# Nanobody substitutions against a DUF1643 domain-containing protein

The target was a DUF1643 domain-containing protein: MTETSAGPWGEASATFSDDRVYRYVLTRTWDVALPSVNFLMLNPSTADAFQLDPTNRRCVGFAQRWGYGSMVTTNIFAFRSTDPVGLRTAADAVGPENDDAILSAAMNADLVIAAWGTHGELQGRGKAVREMLGGAGIALHALRLTKAGHPGHPLYVAGDTLPTTWT

The starting nanobody, numbered sequentially rather than by an antibody scheme, was: QVQLVESGGALVQPGGSLRLSCAASGFTYSTYVTSWYRQAPGKEREWVAAILSAGSSTSYEDSVKGRFTISRDDARNTVYLQMNSLKPEDTAVYYCARYEIRSGTVDTYWGQGTQVTVSS

This is the structural model for those sequences.
Amino acid sequence: MTETSAGPWGEASATFSDDRVYRYVLTRTWDVALPSVNFLMLNPSTADAFQLDPTNRRCVGFAQRWGYGSMVTTNIFAFRSTDPVGLRTAADAVGPENDDAILSAAMNADLVIAAWGTHGELQGRGKAVREMLGGAGIALHALRLTKAGHPGHPLYVAGDTLPTTWT
Amino acid sequence: QVQLVESGGALVQPGGSLRLSCAASGFTYSTYVTSWYRQAPGKEREWVAAILSAGSSTSYEDSVKGRFTISRDDARNTVYLQMNSLKPEDTAVYYCARYEIRSGTVDTYWGQGTQVTVSS
Repeated sequence: MTETSAGPWGEASATFSDDRVYRYVLTRTWDVALPSVNFLMLNPSTADAFQLDPTNRRCVGFAQRWGYGSMVTTNIFAFRSTDPVGLRTAADAVGPENDDAILSAAMNADLVIAAWGTHGELQGRGKAVREMLGGAGIALHALRLTKAGHPGHPLYVAGDTLPTTWT
Repeated sequence: QVQLVESGGALVQPGGSLRLSCAASGFTYSTYVTSWYRQAPGKEREWVAAILSAGSSTSYEDSVKGRFTISRDDARNTVYLQMNSLKPEDTAVYYCARYEIRSGTVDTYWGQGTQVTVSS
């Protein structure tokens, strides 16, 4: 189901499973004339999707600095959890509609940023998503790669960071 | 018992058109991507176009955009590549691929390919 909200950071919308256990897509739009960016992260928190948490604030800042007018947040796991430990104990951390959400958002975006961090190794999920998007012809970018090669989380990089191709 | 079978490759003159088919059988997963690749003699295989299993989302490599169209017929379990305004540099073996996403894994399937030759 889809819910909408308006606020100082633009029009927002979020798509949830009916039981609200999963959040598949979060969109914020502040200028429809400008291109869109998709941030593909680890998993949604259980907090209010329309409140601008530190991660979302950081991503909006990046998108605006780079000249984008909207951002779409998707996650390699759609299960809502405050910390990554919840992903390990969930019966289905990915979510039944999540692969379609990831593909659709990435195919419609002008730039896709992978930012799921080291926990993306859980269940081989980061690798699987990268292979699927590669088959769809989608180039992934990252803000930073960790020494082990994981795409870094937005909170751990400088605000003036530019995205680089992740190949 | 899964199978992808390409057909429709032929010899055509520059400026001509062809439609390739990728018929799928035996697949049961509902979330997947179907892609066309091509490989010219002595070159690496390159991605050409892709279509999602749901909706109408498509993507194209820059050099074919506007000339090639990927489409899907769900009743026939077939994906098509309509190729117009063909050029000699489009000469290649064309392969279809299917990426099936399962929690934690990706299964990739390939057809055997169909030859497209564009020459006078």

None of these binders was made or assayed, so every structure and outcome below is a prediction.

## 1. Y99→S, I101→N and S103→Q

All three substitutions fell in the binder's CDR3. Y99 lay against target G135, I101 against target D99 and M132, and S103 grazed target V94. The variant ranked far worse than the starting design, which remained the template. No reliable binding pose emerged. Trading two large packing side chains for smaller polar ones probably removed useful surface, though their separate effects were unknown.

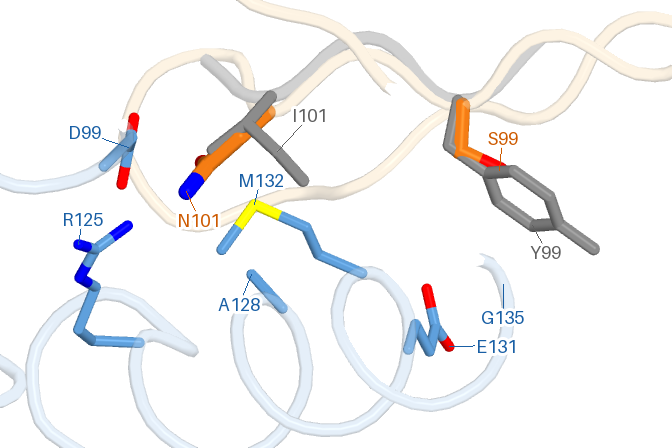
I101→N and Y99→S laid onto the template's pose, with old side chains gray, new ones orange, and target residues including D99, M132 and G135 blue. Here and below, any dashes link polar atoms that lie close in one sampled model; some don't hold up in repeat predictions, and the text doesn't count them.

## 2. V33→Y

V33 in CDR1 sat against target L103 and A136, nonpolar residues on neighbouring helices. With tyrosine there, the nanobody was far less likely to bind, by the model, and could not be placed with confidence. A space suited to valine may have been too tight for a phenol ring.

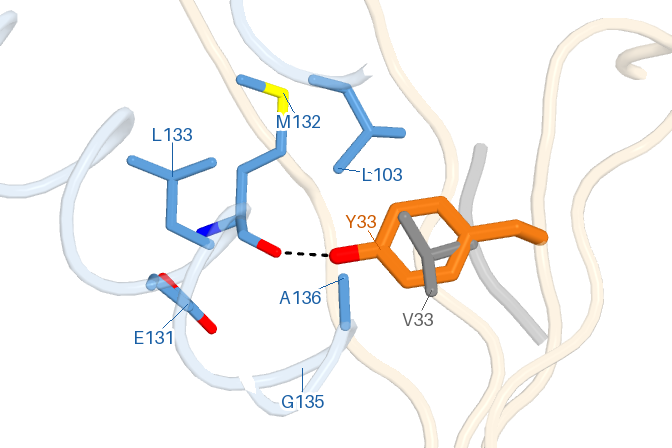
V33→Y with target L103, M132, G135 and A136.

## 3. S57→F

Phenylalanine replaced S57, a CDR2 residue resting on target M107. The modelled interaction became much weaker, leaving no dependable pose. Aromatic rings often pair well with methionine, so the likelier problem was a lack of room or the loss of serine's hydroxyl.

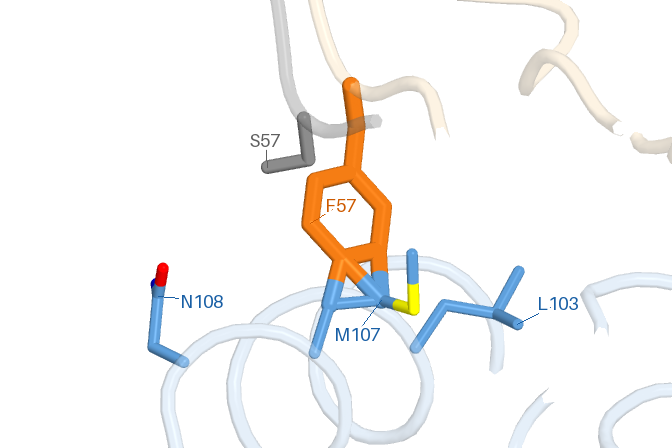
S57→F beside target L103, M107 and N108.

## 4. T58→R

The next CDR2 residue, T58, only brushed target M107. Changing it to arginine gave a far worse ranking and an uncertain binding position. So marginal a contact did not explain the drop, although the β-branched threonine may have supported the strand carrying binder S57 and S59.

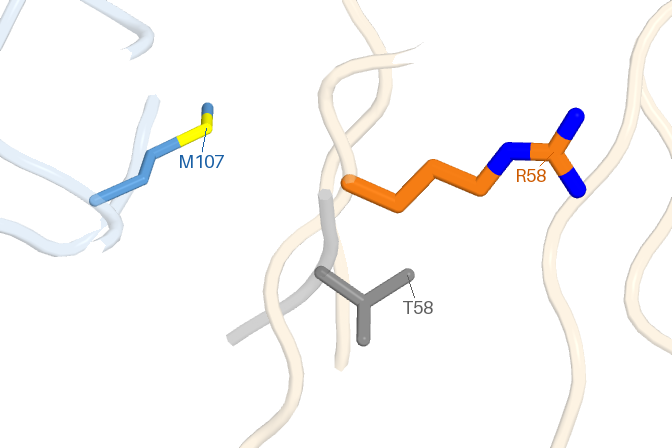
T58→R near target M107.

## 5. Y99→M

Here the CDR3 tyrosine covering target G135 was changed on its own, to methionine. By the model, binding became far less likely, and the complex had no well-defined arrangement. Glycine leaves a helix backbone exposed, and a flat ring plausibly covered that patch better than a flexible chain could.

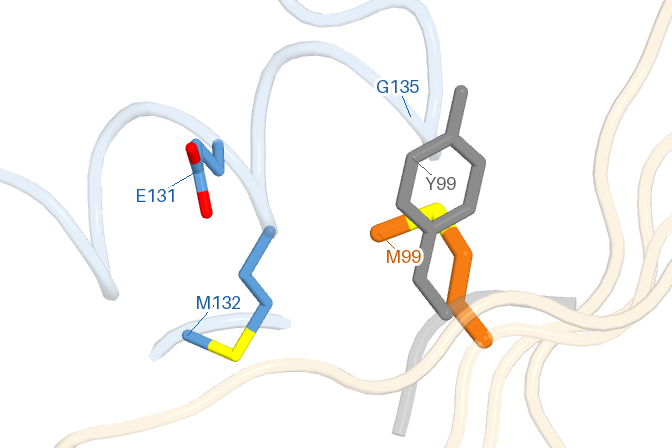
Y99→M with target E131, M132 and G135.

## 6. V33→H, A50→L and S53→H

In the template, V33 of CDR1 touched target L103 and A136. In CDR2, A50 also met A136, while S53 had no consistent partner. The combination ranked far worse and yielded no trustworthy pose. Enlarging both residues around target A136 may have crowded it, but no single substitution could be blamed.

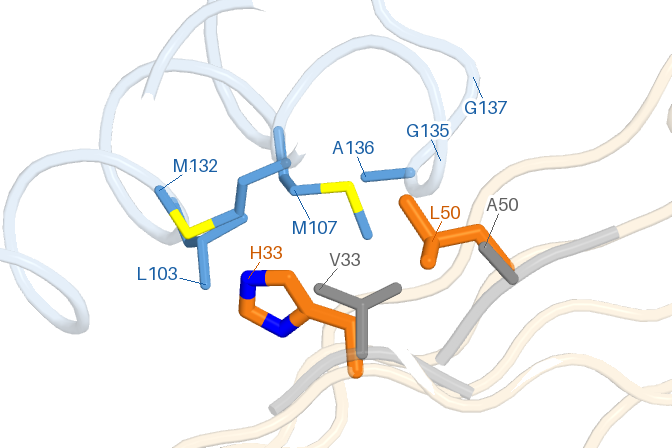
V33→H and A50→L laid onto the template's pose, with target L103, M107 and A136.

## 7. E100→Q

Binder E100, in CDR3, made no lasting contact with the target, and glutamine removed its charge while keeping its shape. The modelled interaction got stronger, and this variant became the template. Q100 made no lasting contact either, so the contacts offered no explanation. One possibility was reduced long-range repulsion from the target's acidic D99, D100 and E131.

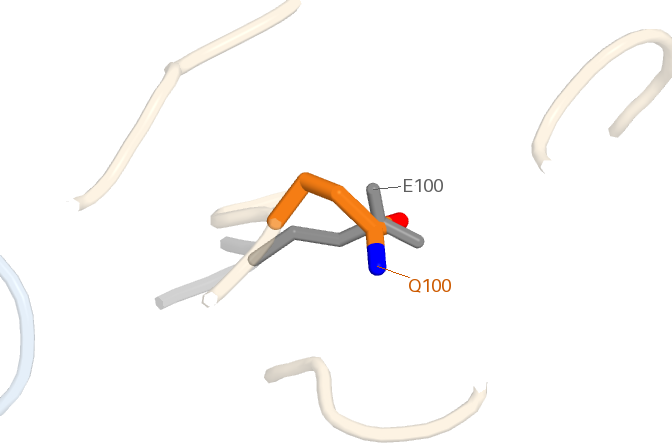
E100→Q, with no target residue near enough to be drawn.

## 8. G104→S

Serine replaced G104 in CDR3, whose backbone had hydrogen-bonded to target R125. This variant ranked better, and the substitution joined Q100 in the template.

The new serine leaned on target Q123, and the backbone bond to R125 now came from binder S103. Farther away, binder L52 picked up the target's own S104, and binder S57 gained a hydrogen bond to target N108. Binder W47 lost its bond to the target G135 backbone, and binder S59 lost its packing against target M107. Serine may have helped by adding a contact and restricting a flexible loop.

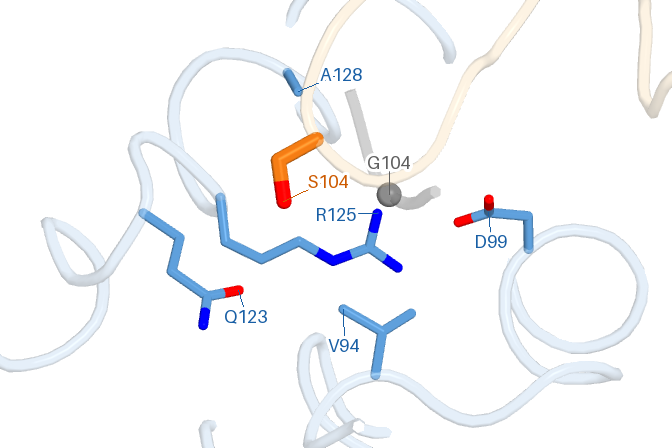
G104→S with target Q123, R125 and A128.

## 9. S57→Y

By now, S57 in CDR2 hydrogen-bonded to target S104 and N108 as well as touching M107. Tyrosine in its place made the nanobody far less likely to bind, by the model, with no credible pose. As with phenylalanine, a ring seemed too bulky here, and tyrosine's hydroxyl would probably sit too far out to replace serine's.

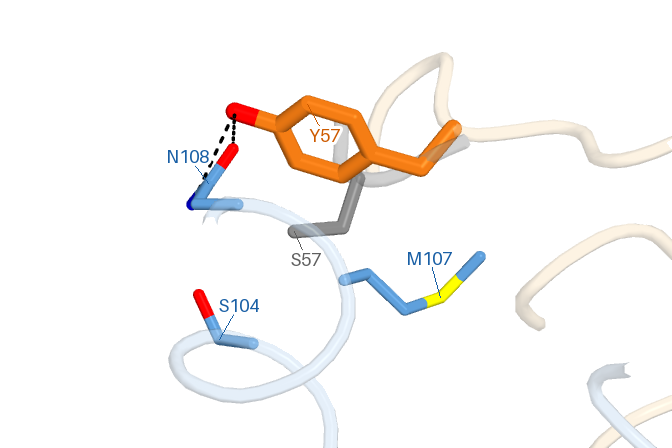
S57→Y beside target S104, M107 and N108.

## 10. S59→G, Y99→I and S104→T

S59 in CDR2 had hydrogen-bonded to the backbone of target A136. In CDR3, Y99 covered target G135 and S104 touched target Q123. Together, the three substitutions greatly weakened the modelled interaction.

A pose survived, with I99 still on G135 and T104 still on Q123, but G59 only skimmed target M107. Binder Y37 gained a hydrogen bond to the G135 backbone, while binder T31 lost one to target D100. Losing the S59 hydroxyl and the Y99 ring were both plausible costs, which this variant could not separate.

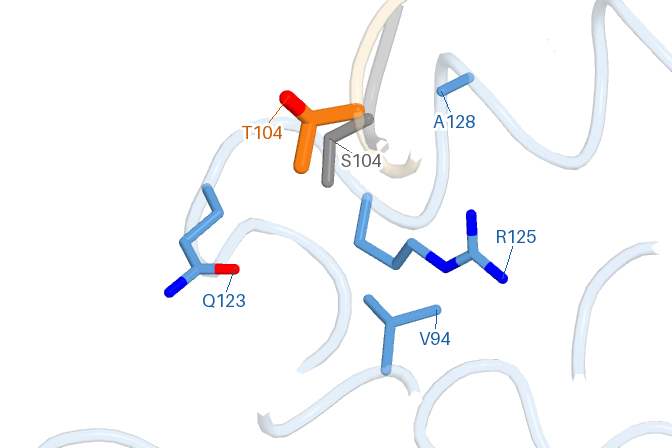
S104→T on the binder, with target V94, Q123, R125 and A128.

## 11. S35→T, A54→S and S103→G

Each CDR received one small change. S35 in CDR1 had hydrogen-bonded to the target G135 backbone, A54 in CDR2 had no regular contact, and S103 in CDR3 bonded through its backbone to target R125. The result ranked far better, and all three substitutions were carried forward.

T35 and G103 kept those bonds, and S54 added one to target D100, which lost its bond with binder T31. Binder W47 recovered its bond to G135, and binder I101 reached target A128. A hydroxyl suits an aspartate partner, making S54 an attractive explanation, but a more rigid T35 or a more pliable turn at G103 could also have contributed.

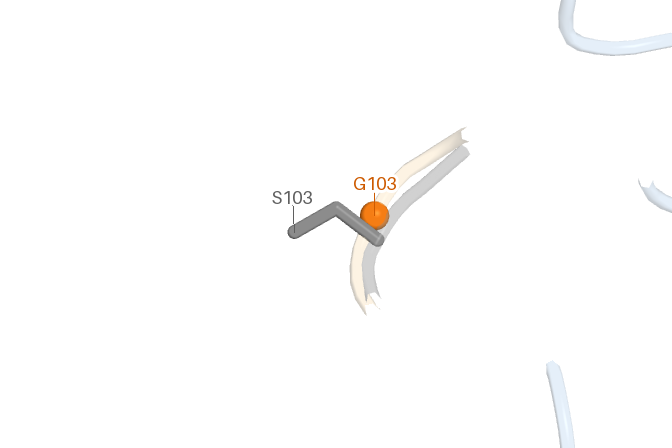
S103→G, with no target residue within drawing distance.

## 12. L52→H

L52 in CDR2 spanned target L103, S104 and M107 along one helix. With histidine, the modelled interaction was far weaker than the new template's, and the binder's placement became unreliable. A polar imidazole was presumably a poor replacement for leucine on this largely hydrophobic patch.

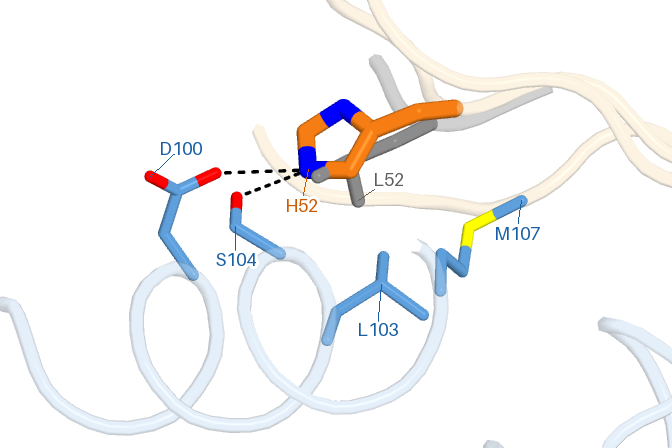
L52→H with target D100, L103, S104 and M107.

## 13. Y32→R, S54→D and Y99→W

Y32 in CDR1 had glancing contact with target M132, S54 in CDR2 bonded to target D100, and Y99 in CDR3 lay across target M132 and G135. The model rated this variant far less likely to bind and found no convincing pose. D54 might have been repelled by target D100, and tryptophan might have outgrown the tyrosine site, but none of the three was tried alone.

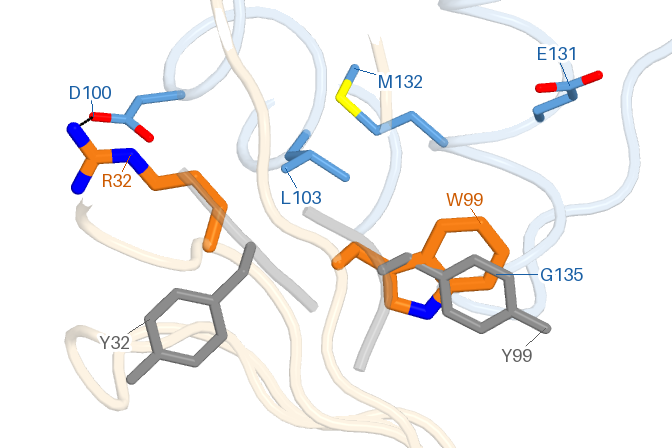
Y32→R and Y99→W with target D100, E131, M132 and G135.

## 14. Y32→V

Binder Y32, with its faint contact to target M132, was next changed alone to valine. The variant ranked worse and was not kept. V32 had no stable target contact, although binder T31 regained its hydrogen bond to target D100 and binder V33 reached M132. These contacts did not account for the decline; perhaps the ring had helped to shape CDR1.

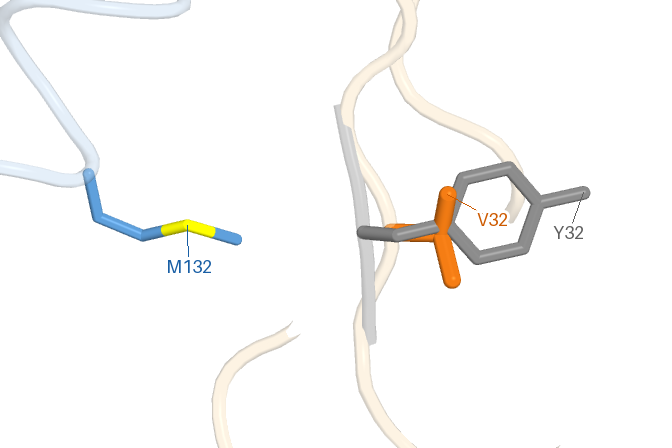
Y32→V near target M132.

## 15. V33→F, A50→T and V106→M

V33 in CDR1 touched target L103 and A136, A50 in CDR2 touched A136, and V106 in CDR3 lay along target A128, E131 and M132. Enlarging all three made the modelled interaction much weaker.

F33 added target M132 and G135 to its contacts, T50 hydrogen-bonded to the A136 backbone, and M106 lost A128. Binder W47 switched its bond from the G135 backbone to that of A136, while binder Y37 bonded to G135. Binder T31 came away from target D99, and binder S57 lost its bond to target N108. The extra bulk may have shifted the nanobody, gaining local contacts at the expense of the overall fit.

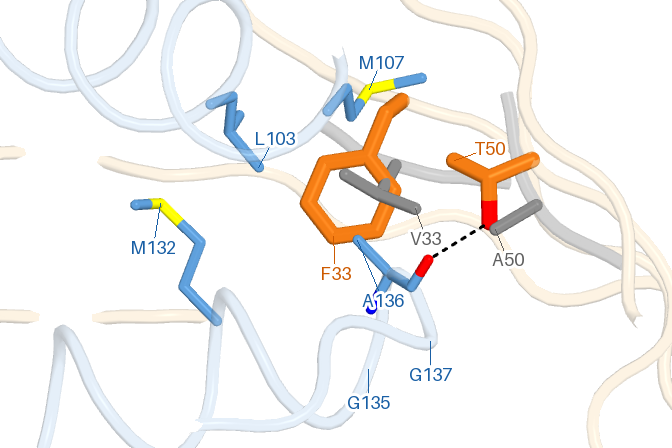
V33→F and A50→T with target L103, M132, G135 and A136.

## 16. V33→W

Tryptophan replaced the CDR1 valine that nestled against target L103 and A136. This ranked far worse than the template, and no reliable complex was predicted. Every variant with a ring at this position had fared poorly, suggesting that the site needed a compact side chain.

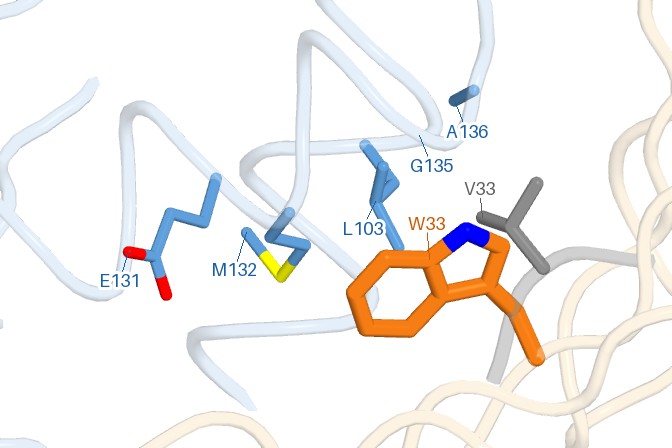
V33→W with target L103, E131, M132 and A136.

## What the predictions favored

The best design was variant 11, which ranked far better than the start and carried S35→T, A54→S, E100→Q, S103→G and G104→S: QVQLVESGGALVQPGGSLRLSCAASGFTYSTYVTTWYRQAPGKEREWVAAILSSGSSTSYEDSVKGRFTISRDDARNTVYLQMNSLKPEDTAVYYCARYQIRGSTVDTYWGQGTQVTVSS

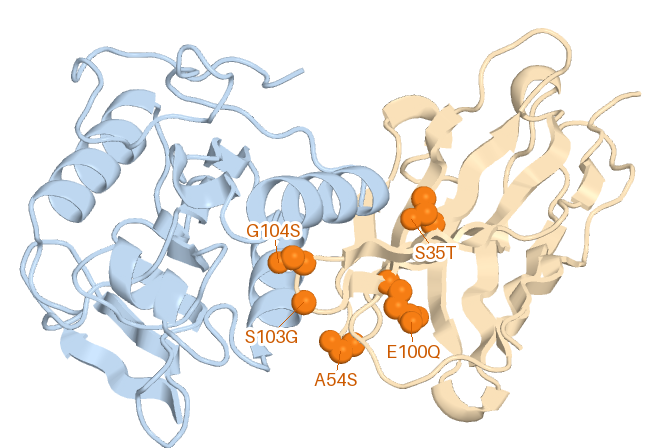
The whole final complex, with the target pale blue, the binder pale orange, and side chains that differ from the start as orange spheres.

The predictions favored close-fitting aliphatic side chains at binder V33, A50 and L52, covering the target patch of L103, M107 and A136. In CDR3, they favored tyrosine at 99 over target M132 and G135, with hydrophobic I101 and V106 against target A128 and M132.

Around that core, the preferred side chains were mostly small hydrogen-bonding ones. Binder T35 and S59, together with framework W47, engaged the target backbone at G135 and A136, while binder S54 and S57 reached target D100 and N108. Binder S104 bonded to target Q123, and the G103 backbone to target R125. Neutral glutamine was preferred to glutamate at binder position 100.

The predictions argued against rings at binder positions 33 and 57, histidine at 52, arginine at 58, and replacing either Y32 or Y99. Every predicted gain came from conservative changes, and additional contacts alone did not guarantee a better ranking.